A minibinder and its variants against a bacterial four helix bundle protein

The starting design is a 71-residue minibinder with two helices, the second of which lies against the target, a bacterial four helix bundle protein. All structures and outcomes described here come from computation, not from measurement.

Target sequence: MEKTLKLGDKEYRLHSSLFTIIDYRNVFSTELFSDIKKLEKTKIKKESDLSTAIDTIFRIIYILQRPFNKQSYNDFLMSLDFSILSNHSELENLTNTIGEMLGTFQKGDSPKHPSKSK

Starting design: NMTEKEINEKLERMYEKYLKKKAGFEEMLKKAGGGEKAERELADFYKVFFSYFIGLILSYAKYFAKKRANQ

The two are predicted to dock like this:
Amino acid sequence: MEKTLKLGDKEYRLHSSLFTIIDYRNVFSTELFSDIKKLEKTKIKKESDLSTAIDTIFRIIYILQRPFNKQSYNDFLMSLDFSILSNHSELENLTNTIGEMLGTFQKGDSPKHPSKSK
Amino acid sequence: NMTEKEINEKLERMYEKYLKKKAGFEEMLKKAGGGEKAERELADFYKVFFSYFIGLILSYAKYFAKKRANQ
């Protein structure tokens, strides 16, 4: 599946497939869906818990765009304007986009061809 | 501006709402069995999941930023 995501002034091409799962493991040395599961169990009790949760969210965005821009994860993070995360409509579009792209990964199935582009 | 009690109460309400939606999605996924219907239900679940966690993150980020500004 391919989509486009605008965050502030920047536009990212995103790709999801079985490659995404493999690429995530190779880049981060953890498994994508294990990290998502840890996020569900995360409790925010102190400020450092917040940065752990933020890291997981941005790893997902990074790995989806990585086929089109191979910059390092740290360079990707430094390029972001985090003030855009206060924009409610951009955040809603972000969550909808990620949800659709991850929804193609059924347990035991290969990713299906996307039904429509954006 | 939110107090610590107010932010915790807000987040408890958000979590309870998320759990209710999650239980609904789990039941619908069980009924779907698989295929295209299950794929759409899973996509809808992940939209709700990430909306909840981004909302949680932003609520705490605002709370901690405000707390620092008042020091």

On the binder's helix 2, F50 sits among target I57, I60, T95, I98 and L102, flanked by binder Y46, F49, F53, I54, I57 and L58. Further along, binder Y60 meets a target loop at I44. From helix 1, Y18 forms a hydrogen bond and K22 a salt bridge with target E40. Mutations are always in the binder, and each design is made from and compared with the template, the best design so far.

Y18F is predicted to be deleterious. This helix 1 mutation removes only the hydroxyl, and with it the means of hydrogen bonding to target E40. The variant cannot be placed reliably on the target, which suggests that this bond helps position the binder.

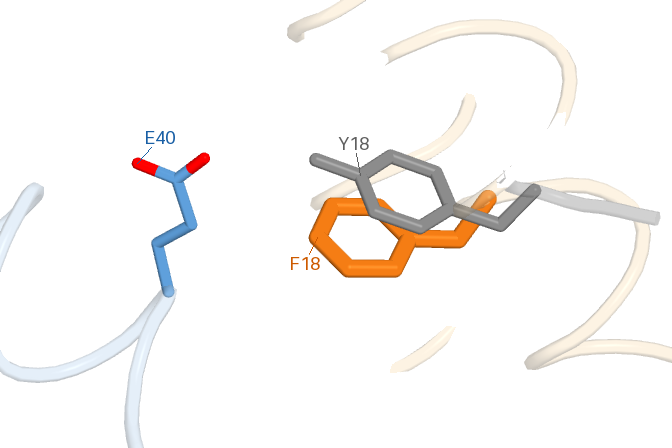
Y18F beside target E40, with the old side chain in gray, the new one in orange and the target in blue. In every panel, a dashed line is a polar contact in that particular model; the description keeps to bonds found in a majority of the models.

With Y15R, F49L and K66E together, predicted affinity is lower. Binder F49 had rested against target I36, L39 and E40, while binder Y15 and K66 had no consistent partners. The new complex is uncertain, and the loss cannot be assigned to one mutation.

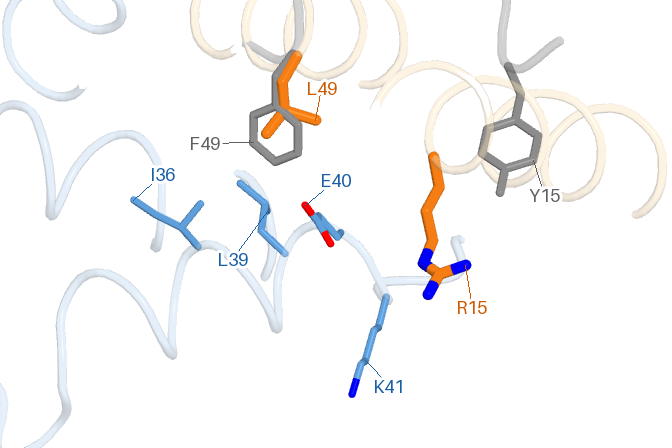
F49L and Y15R with target I36, L39, E40 and K41.

The design carrying E36K, F53N and F64L is far inferior by the score. Helix 2 loses two rings, one that met target L39 and E40 and one that met target K46 and E47, while binder E36 had no lasting contact. Reduced hydrophobic coverage may contribute, but there is no dependable model to confirm it.

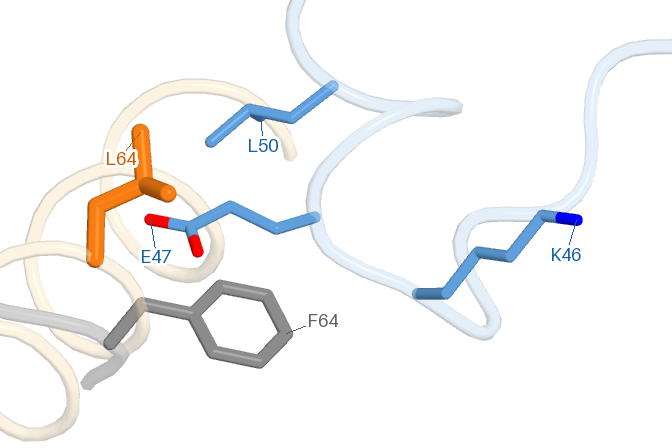
F64L laid onto the template's pose, near target K46, E47 and L50.

F49A alone makes the modelled interaction much weaker. No clear binding arrangement emerges, but a methyl group is probably too small to cover the surface of target I36, L39 and E40 where the ring lay.

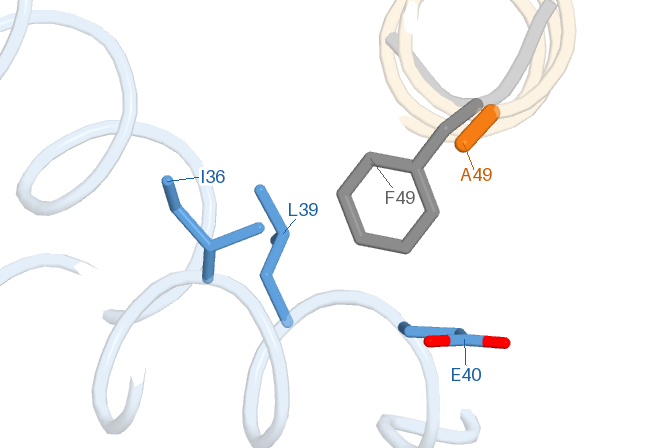
F49A with target I36, L39 and E40.

Combining E41I, F49L and F64L is predicted to be beneficial, and this design becomes the template. The leucines keep part of what the rings touched, with binder L49 on target E40 and binder L64 on target E47. Binder position 41 has no regular partner before or after. Binder Y60 moves its hydrogen bond from the backbone of target I44 to that of K45 and lies against more of that loop, while contacts with target G103 and Q106 drop away. No single mutation can be given the credit.

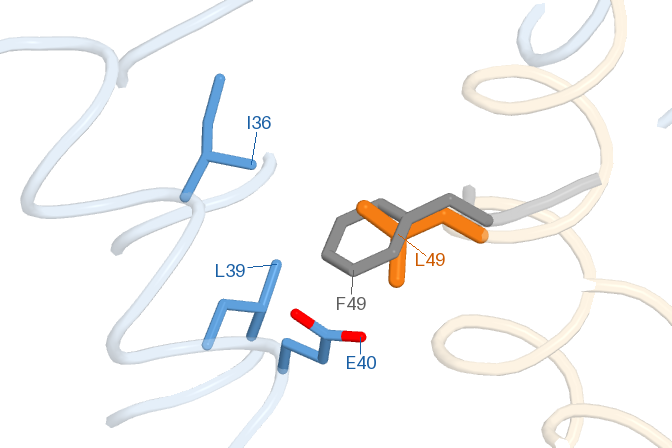
F49L with target I36, L39 and E40.

K22W, K47N and L58S give a much lower predicted affinity. Binder W22 reaches target residues 111 to 114 but cannot form the salt bridge to E40; the binder shifts, and its Y18 also leaves that glutamate. Binder N47 hydrogen bonds to target N96, and binder S58 swaps a hydrophobic contact with target L85 for a bond to its backbone. The new contacts apparently do not make up for those lost.

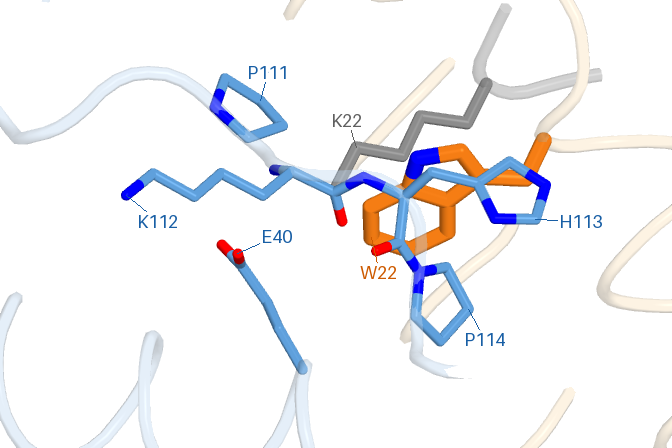
K22W with target E40, P111, K112, H113 and P114.

E39Q, L56F and Y60R are together predicted to be strongly deleterious. In the template, binder E39 touches target T104, binder L56 touches target I44, and binder Y60 runs along target I44 to K46. Disturbing two contacts with the same loop is a plausible cause, though the variant's placement is unresolved.

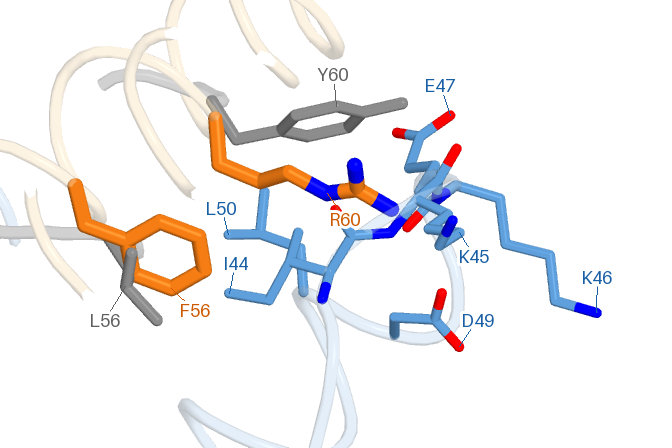
Y60R and L56F laid onto the template's pose, near target I44, K45, K46 and L50.

The modelled interaction gets much weaker with K22Y, E26V and F50Y. Binder position 22 loses the charge that paired with target E40, and position 50 gains a hydroxyl where it faced a largely hydrophobic pocket. Either could be costly, whereas binder E26 only grazed target P111. The prediction is too uncertain to show new contacts.

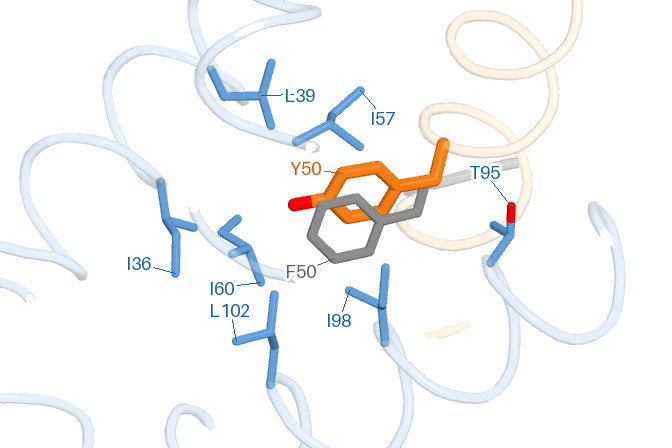
F50Y with target I36, L39, I57, I60, T95, I98 and L102.

K22R, F50Y and L58G yield a design that is far inferior by the score. Binder Y50 stays in the pocket, bonding to the backbone of target I57, but no longer touches target L39 or L102. Binder R22 trades the salt bridge with target E40 for a backbone hydrogen bond, and binder G58 leaves target L85 behind. Glycine may also destabilize helix 2, so all three mutations are suspects.

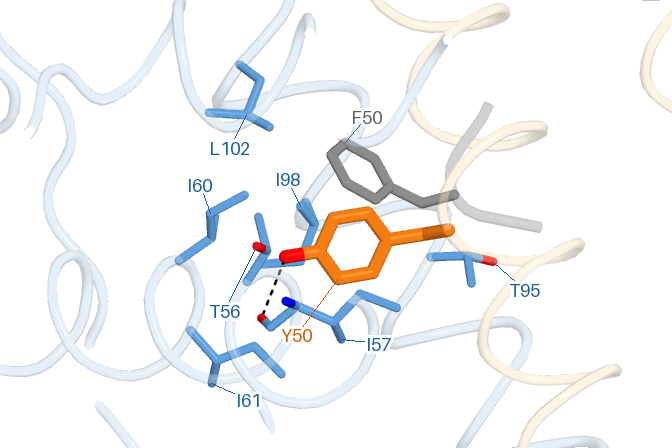
F50Y with target I57, I60, I61, T95 and I98.

For K47E, L49I and L64A, predicted affinity is much lower. The original side chains met target T95 and N96, E40, and E47, respectively. An acid near the target's glutamates, a β-branched residue in a helix and a shortened side chain could each hurt, but no trustworthy structure separates them.

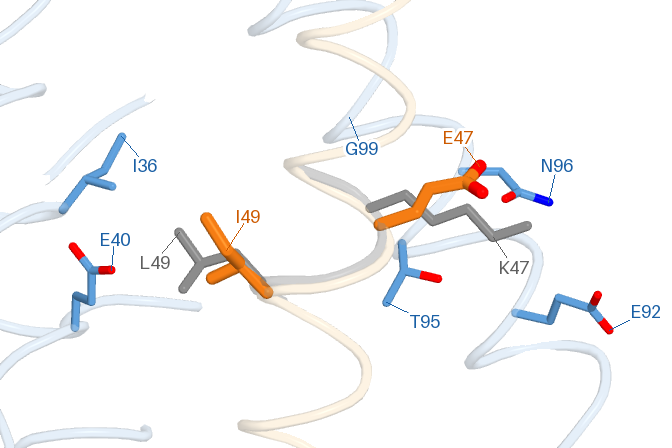
K47E and L49I laid onto the template's pose, near target I36, E40, E92, T95 and N96.

L11W is predicted to be deleterious. On helix 1, the leucine only brushed target I44, whereas tryptophan covers I44 to K46. The binder moves, however, and target E40 loses its salt bridge with binder K22, while binder Y18 now bonds to its backbone. The extra bulk seems to come at the expense of these polar contacts.

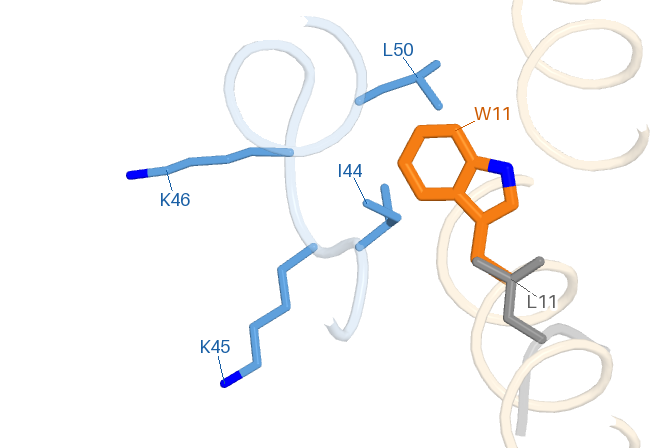
L11W with target I44, K45, K46 and L50.

The combination of K17D, A43V and F53R is predicted to be neutral. Binder R53 still touches target L39 and adds hydrogen bonds to the backbone of L39 and T42. Binder V43 spreads from target E100 to G99 and G103, and binder D17 stays outside the interface. The bond from binder S51 to target T95 disappears, so gains and losses may cancel.

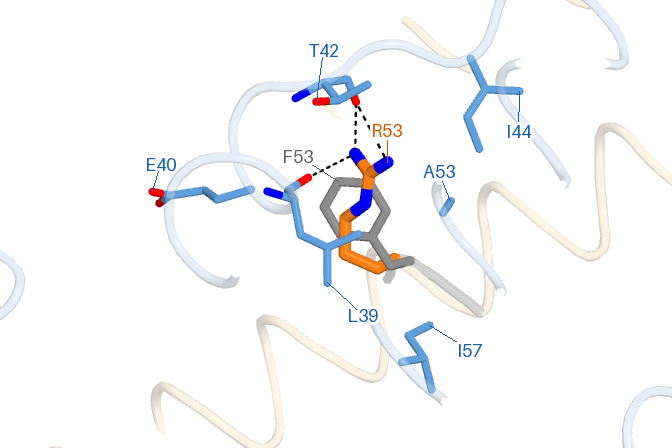
F53R with target L39, E40, T42 and I44.

With Y15R alone, the modelled interaction gets stronger, and the mutation joins the template. The tyrosine on helix 1 had no stable partner, while the long, flexible arginine donates a hydrogen bond to the backbone of target E40. Since the template now holds both R15 and L49, their earlier loss alongside K66E may reflect that mutation or the different background.

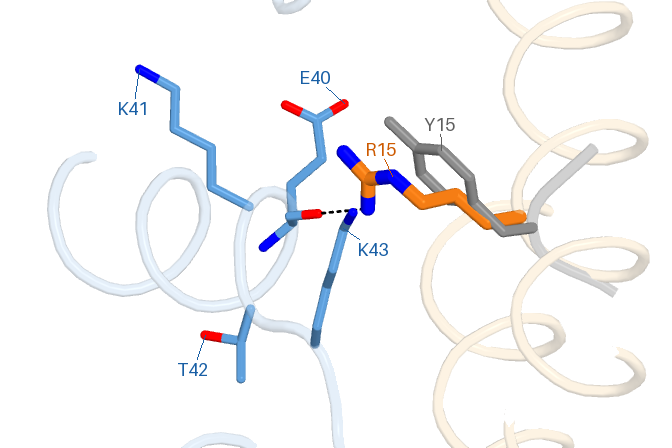
Y15R with target E40, K41, T42 and K43.

F53K gives a higher predicted affinity and is carried forward. The lysine's carbon chain preserves contact with target L39 and E40, and its amine hydrogen bonds to the backbone of L39, E40 and T42. A target helix gives way to a loop here, and the exposed carbonyls at such a helix end probably suit a positive charge. Binder R15 meanwhile gives up its hydrogen bond and rests against target K43.

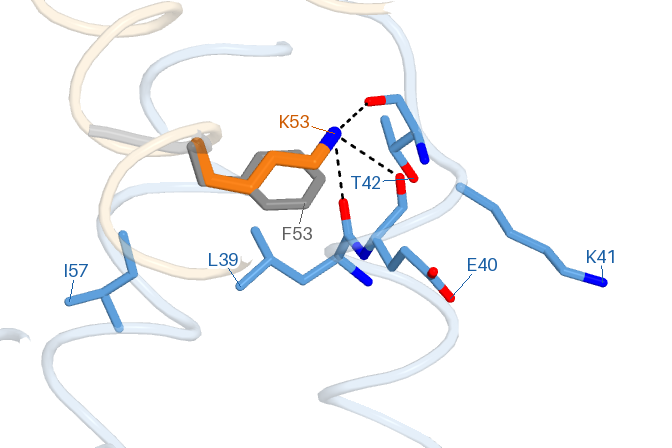
F53K with target L39, E40, K41 and T42.

Y60A is predicted to be strongly deleterious. The tyrosine covered target I44, K45, K46 and L50 and bonded to the K45 backbone. Alanine scarcely reaches target I44, and binder L11 loses hold of that residue too. The large ring with its polar tip appears to anchor this loop.

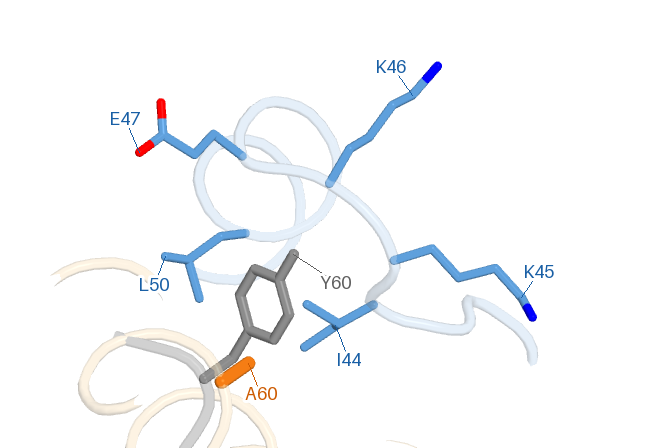
Y60A with target I44, K45, K46 and L50.

E12Y leaves predicted affinity about the same and is not kept. The glutamate on helix 1 made only glancing contact with target K43, and the tyrosine finds no consistent partner, as fits a peripheral position.

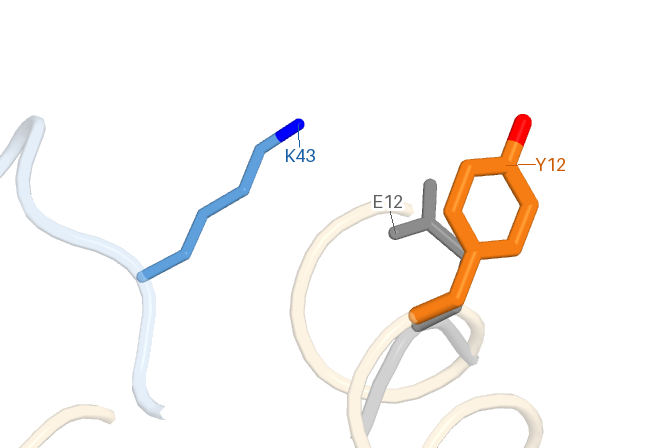
E12Y with target K43.

The G33W design is far inferior by the score. Tryptophan in the binder's connecting loop reaches target G108, where glycine had no partner. Binder E39 and L42 pick up target K107, while binder Y46 loses target G99. These contacts do not explain so large a drop; the turn may need glycine's backbone flexibility.

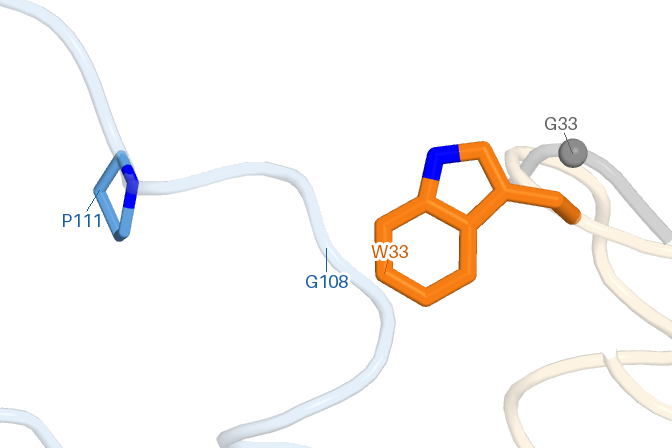
G33W with target G108 and P111.

A43S is predicted to be neutral, so the template stands. On helix 2, serine replaces alanine's contact with target E100 by a hydrogen bond to its backbone, and binder Y46 loses target G103. The new bond may only repay the cost of taking a hydroxyl out of water.

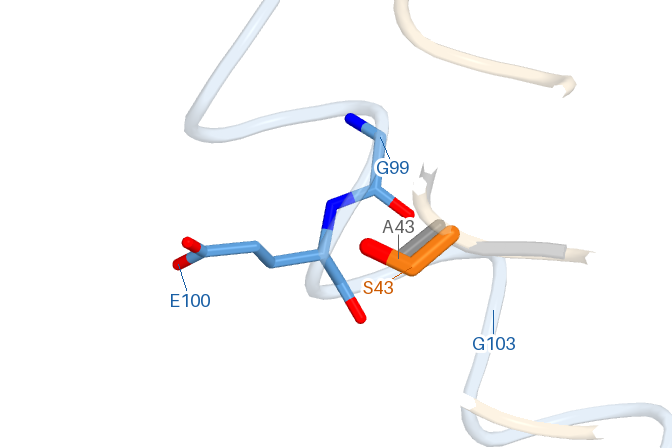
A43S with target G99, E100 and G103.

With L42F, the modelled interaction is essentially unchanged, and leucine is retained. This helix 2 side chain moves from target G103 to Q106, to which binder Y46 now hydrogen bonds. Lost packing between binder K22 and target E40, and between binder Y46 and target G99, may offset this.

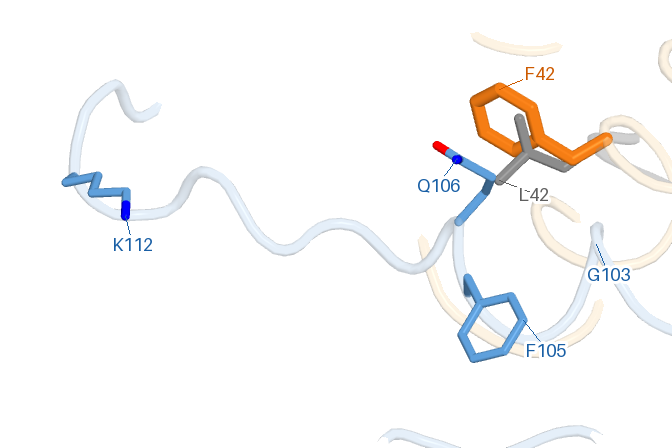
L42F with target G103, F105, Q106 and K112.

The best design overall carries Y15R, E41I, F49L, F53K and F64L. It is far superior to the start by the score, and its interface is predicted with confidence.

Final design: NMTEKEINEKLERMREKYLKKKAGFEEMLKKAGGGEKAERILADFYKVLFSYKIGLILSYAKYLAKKRANQ

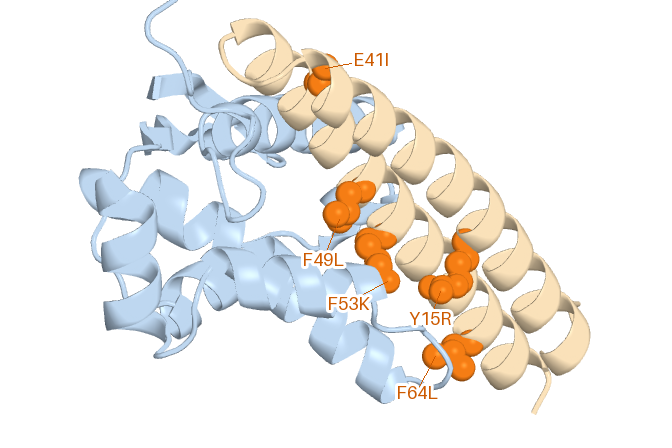
The whole final complex, with the target in pale blue, the binder in pale orange and side chains that differ from the start as orange spheres.

The predictions favor a binder with a hydrophobic helix face: F50 in the pocket around target I57, I60, I98 and L102, supported by binder Y46, I54, I57 and L58. Leucine serves at binder positions 49 and 64, and tyrosine at 60 holds the target loop from I44 to K46. Around target E40 they favor hydrogen bond donors and positive charge, with binder Y18 and K22 engaging the glutamate, K53 bonding to the nearby backbone, and arginine at 15. Binder positions 12, 42 and 43 tolerate the changes tried without gain.

The predictions disfavor alanine at binder positions 49 or 60, removal of the Y18 hydroxyl, and tryptophan at 11 or 33, even though it adds contacts. Tyrosine at 50 and replacement of binder K22, K47 or L58 also look best avoided, although that evidence comes only from combined mutations.